# A minibinder for a bacterial nucleotidyl transferase domain

A glutamate lies on a strand of this target, with two aspartates nearby and a stretch of nonpolar side chains alongside. The target is a bacterial polymerase nucleotidyl transferase domain-containing protein, and the binder is a helical chain of 64 residues.

Target sequence: MYKLCRVDIEQSGKIYEQLRELANLLKSEHKVNKVYLYGSFARGDFNEGSDIDLIIVGEFQGKMPQRIKKIFDLTSLPVEPLVYTEAEFEQMKQRPFLKQVLATAKEL

Starting binder: SREEVREFLRSPAGRAYRSALLANGLQDDAREWFVEQGVVDDDEFPSSLEDIDDLFDRILREEQ

Modelled complex:
């Protein structure tokens, strides 16, 4: 029988601490300016299978798929990151997705 | 390159991107990347999310 990991209050606190640590690493060593948490982890209604929705804004080369790969190299957390340059972020803020997400997102 | 796109789409990062694309309407980002990688011409990139998702499936099935 496969054992499913349950998230509890103690484990959820460690996840947020790990996310804060990831955000600090990104800002200090990877030219990131902003990290936003959104989705179920921002609302606090996540469950065992939830991905951690992040928006990462900073200085990046290449296109978003390459930037996402880099983020996955830096953490073992089940993140679902979107990675924008500052210019891209300013442009995308006007689109429905980011308008909706940023209304309730939490900055790390 | 086509191989880099396929490798990415098979990875956990590629699954995250694909999910975000379909949920959030990131068609313009996908078009720019696929055209840059030489996988499709700009005028051949699908306009609907369903057709883009089908394109991803076709790329994943190729043996190169």
């Amino acid at each position: 029988m496969y054992k499913l990991c349950r998230v509890d209050i103690e484990q959820s606190g460690k996840i947020y601490e790990q996310l804060r640590e990831l955000a600090n690493l990104l800002k200090s060593e990877h030219k990131v300016n902003k990290v936003y948490l959104y989705g179920s982890f921002a609302r606090g209604d996540f469950n065992e299978g939830s991905d951690i929705d992040l928006i990462i804004v900073g200085e990046f080369q290449g296109k978003m798929p390459q930037r996402i790969k880099k983020i996955f190299d830096l953490t073992s957390l089940p993140v679902e990151p979107l990675v924008y340059t500052e210019a891209e972020f300013e442009q995308m803020k006007q689109r429905p997705f980011l308008k909706q997400v940023l209304a309730t997102a939490k900055e790390l | 390159s086509r191989e880099e796109v396929r490798e990415f789409l098979r990875s956990p990062a590629g699954r995250a991107y694909r999910s975000a694309l379909l949920a959030n309407g990131l068609q313009d980002d996908a078009r720019e990347w696929f055209v840059e990688q030489g996988v499709v011409d700009d005028d051949e990139f699908p306009s609907s999310l369903e057709d883009i998702d089908d394109l991803f499936d076709r790329i994943l099935r190729e043996e190169q």

Structures and outcomes alike are computed, with each swap's effect inferred from a predicted interface rather than measured. Every step modifies the best design so far and is compared with it. Swapped residues always belong to the binder.

## The acidic patch and its nonpolar neighbors

Q: Binder Ser19, on the second helix, hydrogen-bonds to target Glu80. What does Ser19→Arg do?

A: Predicted binding stays about the same, so the swap is set aside. Arginine forms a salt bridge with Glu80, but the pose shifts and binder Tyr17 loses target Ile68, perhaps cancelling the gain.

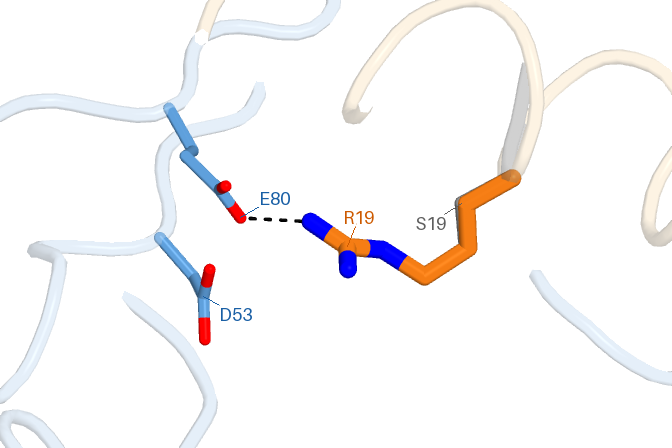
Ser19→Arg near Asp53 and Glu80, with the old binder laid onto the new pose, the old side chain gray, the new one orange and target residues blue. In every panel, a dashed line is a polar contact in that particular model; the discussion ignores those that don't recur across predictions.

Q: Leu26, on the third helix, rests against target Leu82. How does Leu26→Met fare?

A: It makes little difference to predicted binding, and leucine stays. Methionine reaches target Met64 and Met92 instead, apparently an even exchange of nonpolar partners.

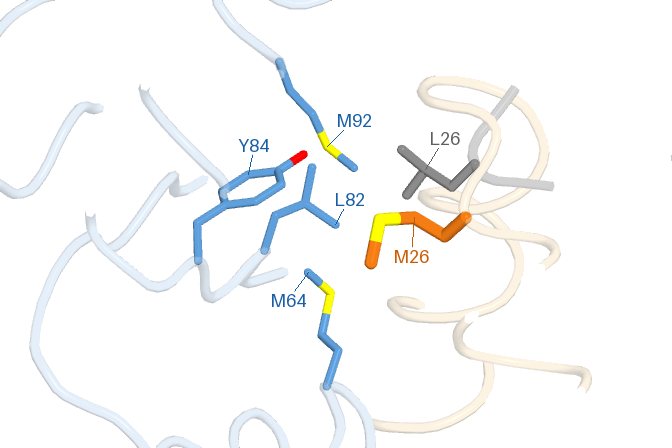
Leu26→Met with target Met64, Leu82, Tyr84 and Met92.

Q: Ala16 touches target Phe72 and Glu80, while Ala23 has no stable partner. What comes of Ala16→Ser/Ala23→Arg?

A: The pair is predicted to strengthen binding and is carried forward. Ser16 keeps Phe72, and Arg23 forms salt bridges with target Asp53 and Glu80. A positive charge serving two acids is the likely gain, though neither swap is tested alone.

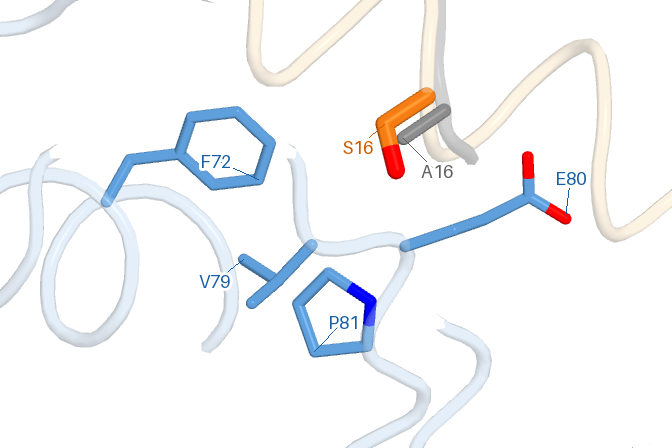
Ala16→Ser with target Phe72, Val79, Glu80 and Pro81.

Q: Asn24 lies against target Phe97. What happens with Asn24→Ala?

A: This swap is predicted to strengthen binding, and it stays. Alanine touches both Leu82 and Phe97, and binder Asp29 trades a salt bridge with target Arg95 for a hydrogen bond to the Met64 backbone. A methyl group probably suits this greasy spot better than a polar amide.

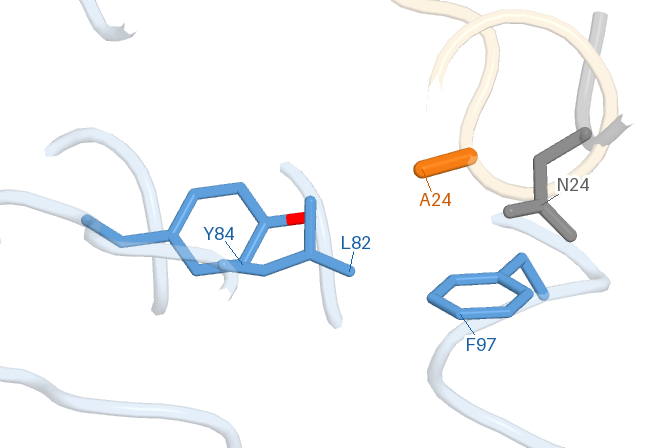
Asn24→Ala with target Leu82, Tyr84 and Phe97, the old binder laid onto the new pose.

Q: Ser19 now only grazes target Glu80, and Ala20 touches Leu82. What about Ser19→Arg/Ala20→Leu?

A: Together they are predicted to strengthen binding, giving a new best design so far. Arg19 pairs with target Asp51 and Glu80, while Leu20 spans Glu80 and Leu82. Arg19 alone made no difference earlier, so the gain may come from leucine's fuller packing, from the combination, or from arginine's changed surroundings.

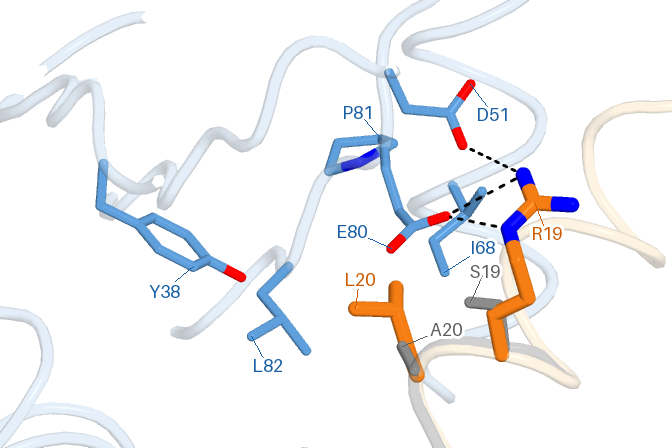
Ser19→Arg/Ala20→Leu with target Asp51, Ile68, Glu80 and Leu82.

## Around Lys63 and away from the interface

Q: Ser16 touches target Phe72, and Glu32 forms a salt bridge with target Lys63. What follows from Ser16→Asp/Glu32→Gly?

A: Binding is predicted to weaken sharply, and both are dropped. Asp16 brings negative charge close to target Asp51 and Glu80, and binder Arg23 loses Asp53. Gly32 gives up its salt bridge and may loosen the helix. Either swap could be responsible.

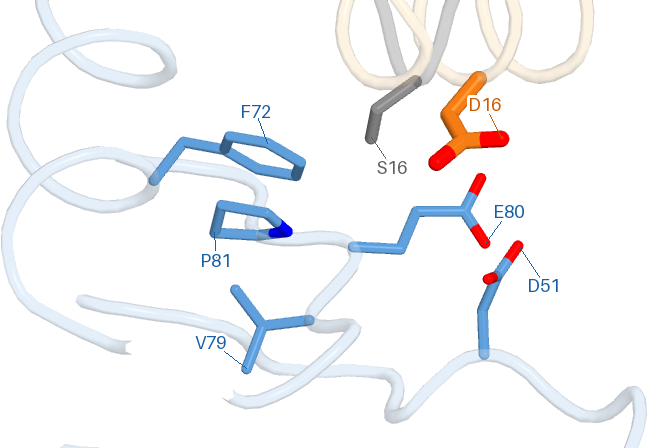
Ser16→Asp with target Asp51, Phe72 and Glu80.

Q: Ser47 sits in a loop with no lasting target contact. Does Ser47→Asp matter?

A: Predicted binding is essentially unchanged, and serine remains. Aspartate finds no partner either, probably because it is too far away.

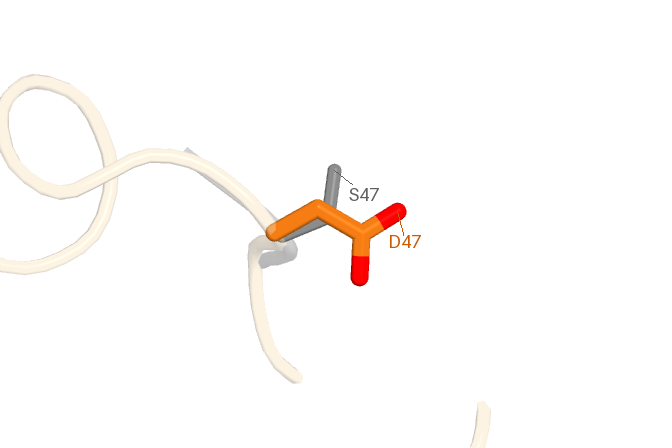
Ser47→Asp, with no target residue near enough to draw.

Q: Glu32 pairs with target Lys63, which Glu36 only brushes. What does Glu32→Asp/Glu36→Asp do?

A: The pair leaves predicted binding about level and is not kept. Asp32 preserves the salt bridge, and Asp36 stays marginal. The flexible lysine can presumably meet an acid of either length.

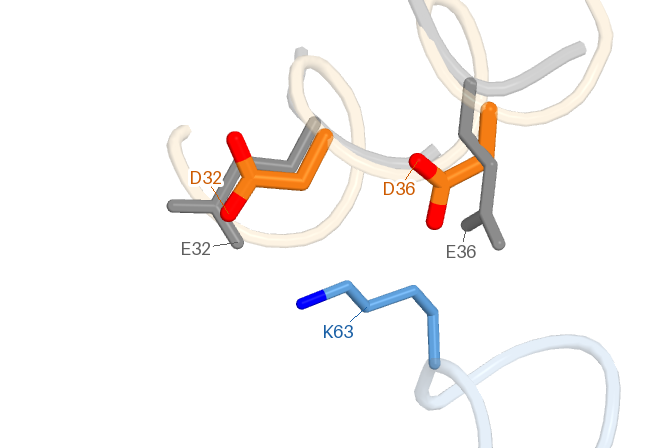
Glu32→Asp/Glu36→Asp beside target Lys63.

## The helical face from Met64 to Phe72

Q: Phe8, on the first helix, touches target Pro65, and Tyr17 covers Met64, Pro65 and Ile68. How does Phe8→Tyr/Tyr17→Asn fare?

A: It is predicted to weaken binding greatly and is discarded. No reliable pose emerges, so new contacts cannot be read. Replacing a broad ring with a small amide plausibly strips the cover from that nonpolar patch, though Tyr8 may contribute.

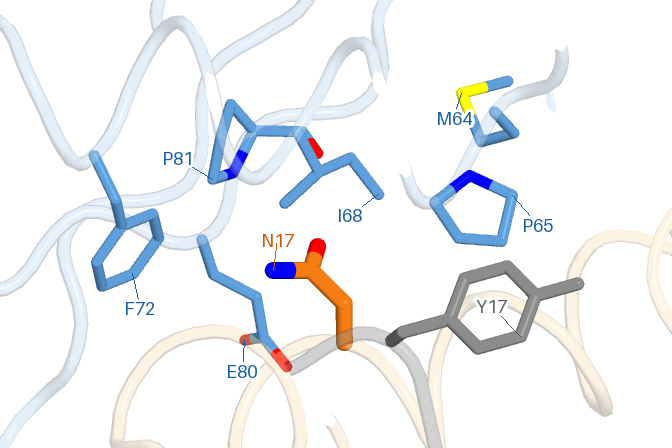
Tyr17→Asn with target Met64, Pro65, Ile68 and Phe72.

Q: Pro12 rests on target Phe72, and Asp29 hydrogen-bonds to the Met64 backbone. What about Pro12→His/Asp29→Glu?

A: The pair is predicted to weaken binding, so neither stays. His12 still meets Phe72, but Glu29 leaves Met64 for Met92 and Arg95, and binder Arg23 loses both salt bridges. The longer acid may draw the binder out of position, although histidine's part is unresolved.

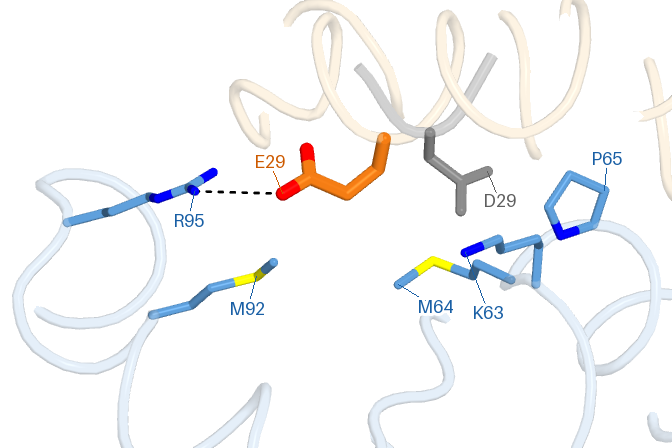
Asp29→Glu with target Met64, Met92 and Arg95.

Q: With Pro12 on target Phe72 and Arg23 bridging Asp53 and Glu80, what does Pro12→Leu/Arg23→Lys do?

A: Little changes in predicted binding, and the best design so far stands. Leu12 keeps Phe72, while Lys23 holds both salt bridges and also touches target Phe97. Either positive side chain seems to serve.

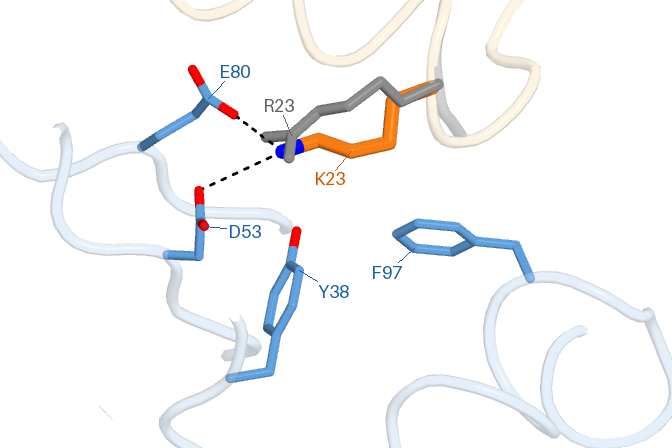
Arg23→Lys with target Tyr38, Asp53, Glu80 and Phe97.

Q: Tyr17 lies across target Met64, Pro65 and Ile68. What happens with Tyr17→Glu alone?

A: This swap is predicted to weaken binding severely and is rejected. The binder has no dependable pose. A carboxylate is costly to bury and probably cannot replace the ring's nonpolar surface.

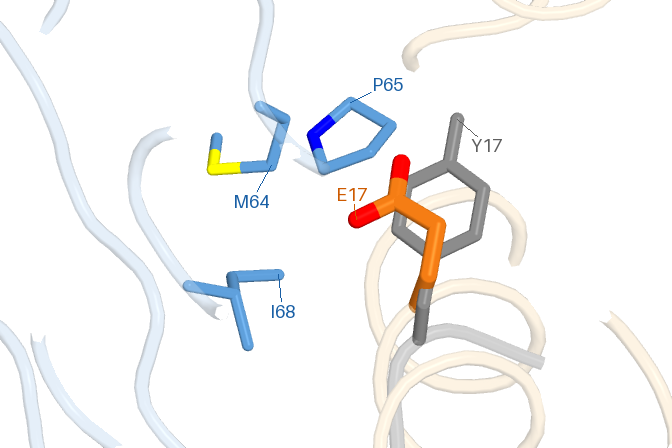
Tyr17→Glu with target Met64, Pro65 and Ile68.

## The rim of the interface

Q: Glu36 just skims target Lys63. What does Glu36→Asp do by itself?

A: No real change in binding is predicted, so glutamate stays. Aspartate is just as loosely engaged, suggesting that this contact contributes little.

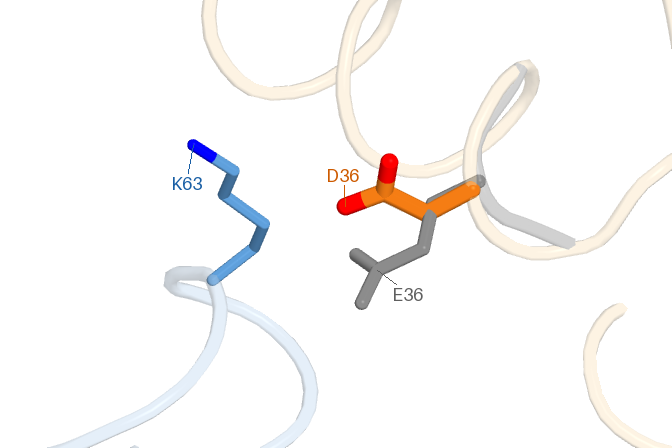
Glu36→Asp beside target Lys63.

Q: Ser11, in the loop before the second helix, has no regular target partner. What about Ser11→Thr?

A: Predicted binding holds about steady, and the swap is left behind. Threonine also makes no stable contact, so its extra methyl likely has nothing to pack against.

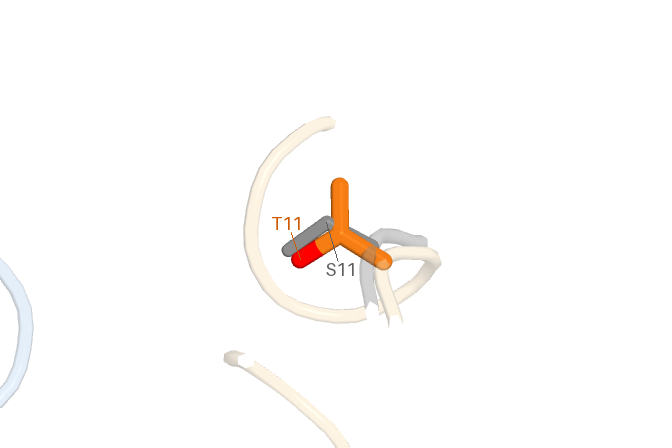
Ser11→Thr, with no target residue within drawing range.

Q: Pro12 touches target Phe72, and Glu36 sits at the fringe of Lys63. How does Pro12→Phe/Glu36→Pro fare?

A: These swaps are predicted to weaken binding and are dropped. Phe12 retains Phe72 and Pro36 has no steady partner, so the contacts explain little. Proline may disturb the third helix, or the ring may be too bulky at position 12.

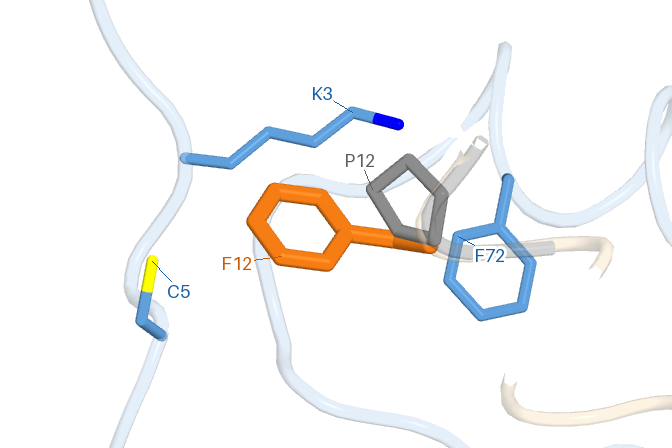
Pro12→Phe with target Lys3, Cys5 and Phe72.

## The core around Ile68 and Pro65

Q: Ala13 fits against target Ile68 and Phe72, next to Tyr17 on Met64, Pro65 and Ile68. What comes of Ala13→Ile/Tyr17→Val?

A: Binding is predicted to weaken drastically, and the pair is discarded. The pose is too uncertain to assign contacts. Valine is nonpolar but may be too short to replace tyrosine, while isoleucine may crowd alanine's space. Both also favor helices less.

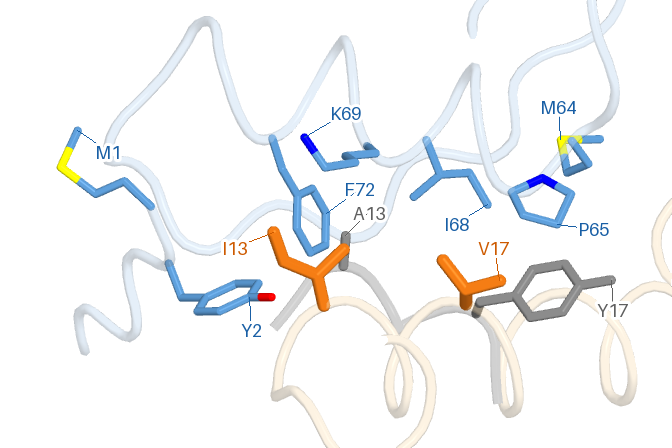
Ala13→Ile/Tyr17→Val with target Met64, Pro65, Ile68 and Phe72.

Q: Ser16 touches target Phe72, and Trp33 lies over Lys63 and Pro65. What does Ser16→Met/Trp33→Ser do?

A: It is predicted to weaken binding by a wide margin and is not kept. Met16 reaches Phe72 and Glu80, but binder Pro12 loses Phe72, and Ser33 retains only Pro65. Crowding at position 16, loss of the large indole, or both could be the cause.

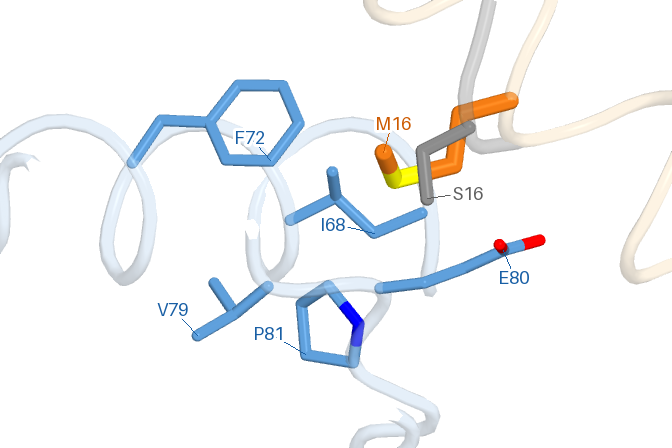
Ser16→Met with target Ile68, Phe72 and Glu80.

## What the target wants

The best design overall carries Ala16→Ser/Ser19→Arg/Ala20→Leu/Ala23→Arg/Asn24→Ala. It is predicted to bind far more strongly than the start, with a confidently modelled interface.

Final binder: SREEVREFLRSPAGRSYRRLLLRAGLQDDAREWFVEQGVVDDDEFPSSLEDIDDLFDRILREEQ

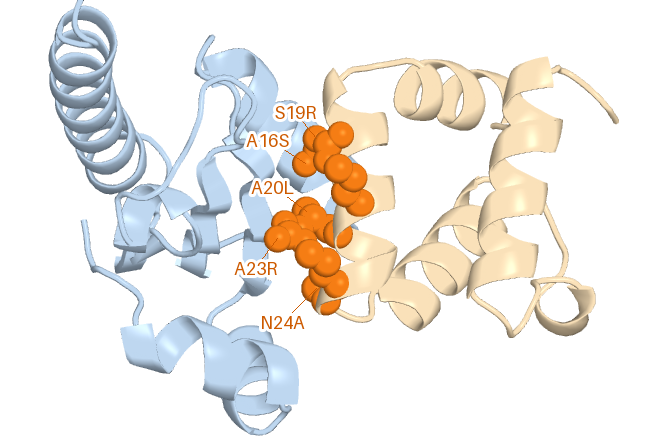
The whole final complex, with the target pale blue, the binder pale orange and side chains that differ from the start as orange spheres.

The predictions favor a second helix that offers both charge and nonpolar packing. Positive side chains at binder positions 19 and 23 meet target Asp51, Asp53 and Glu80, with lysine apparently acceptable at 23. Leu20 and a small Ala24 cover target Leu82 and Phe97. Binder Tyr17 spans target Met64, Pro65 and Ile68, and small residues at 13 and 16 fit beside Phe72.

On the third helix, the favored design has Leu26 for nonpolar packing, Asp29 reaching the target's Met64 backbone, and Trp33 and an acid at 32 against Lys63. Conservative swaps at binder positions 11, 36 and 47 offer little.

The clearest thing to avoid is losing Tyr17: all three replacements leave the pose uncertain, including glutamate on its own. On evidence from paired swaps only, the predictions also disfavor acid or bulk at 16, bulk at 13, aromatic rings at 12, a longer acid at 29, a small residue at 33, and glycine or proline in the third helix.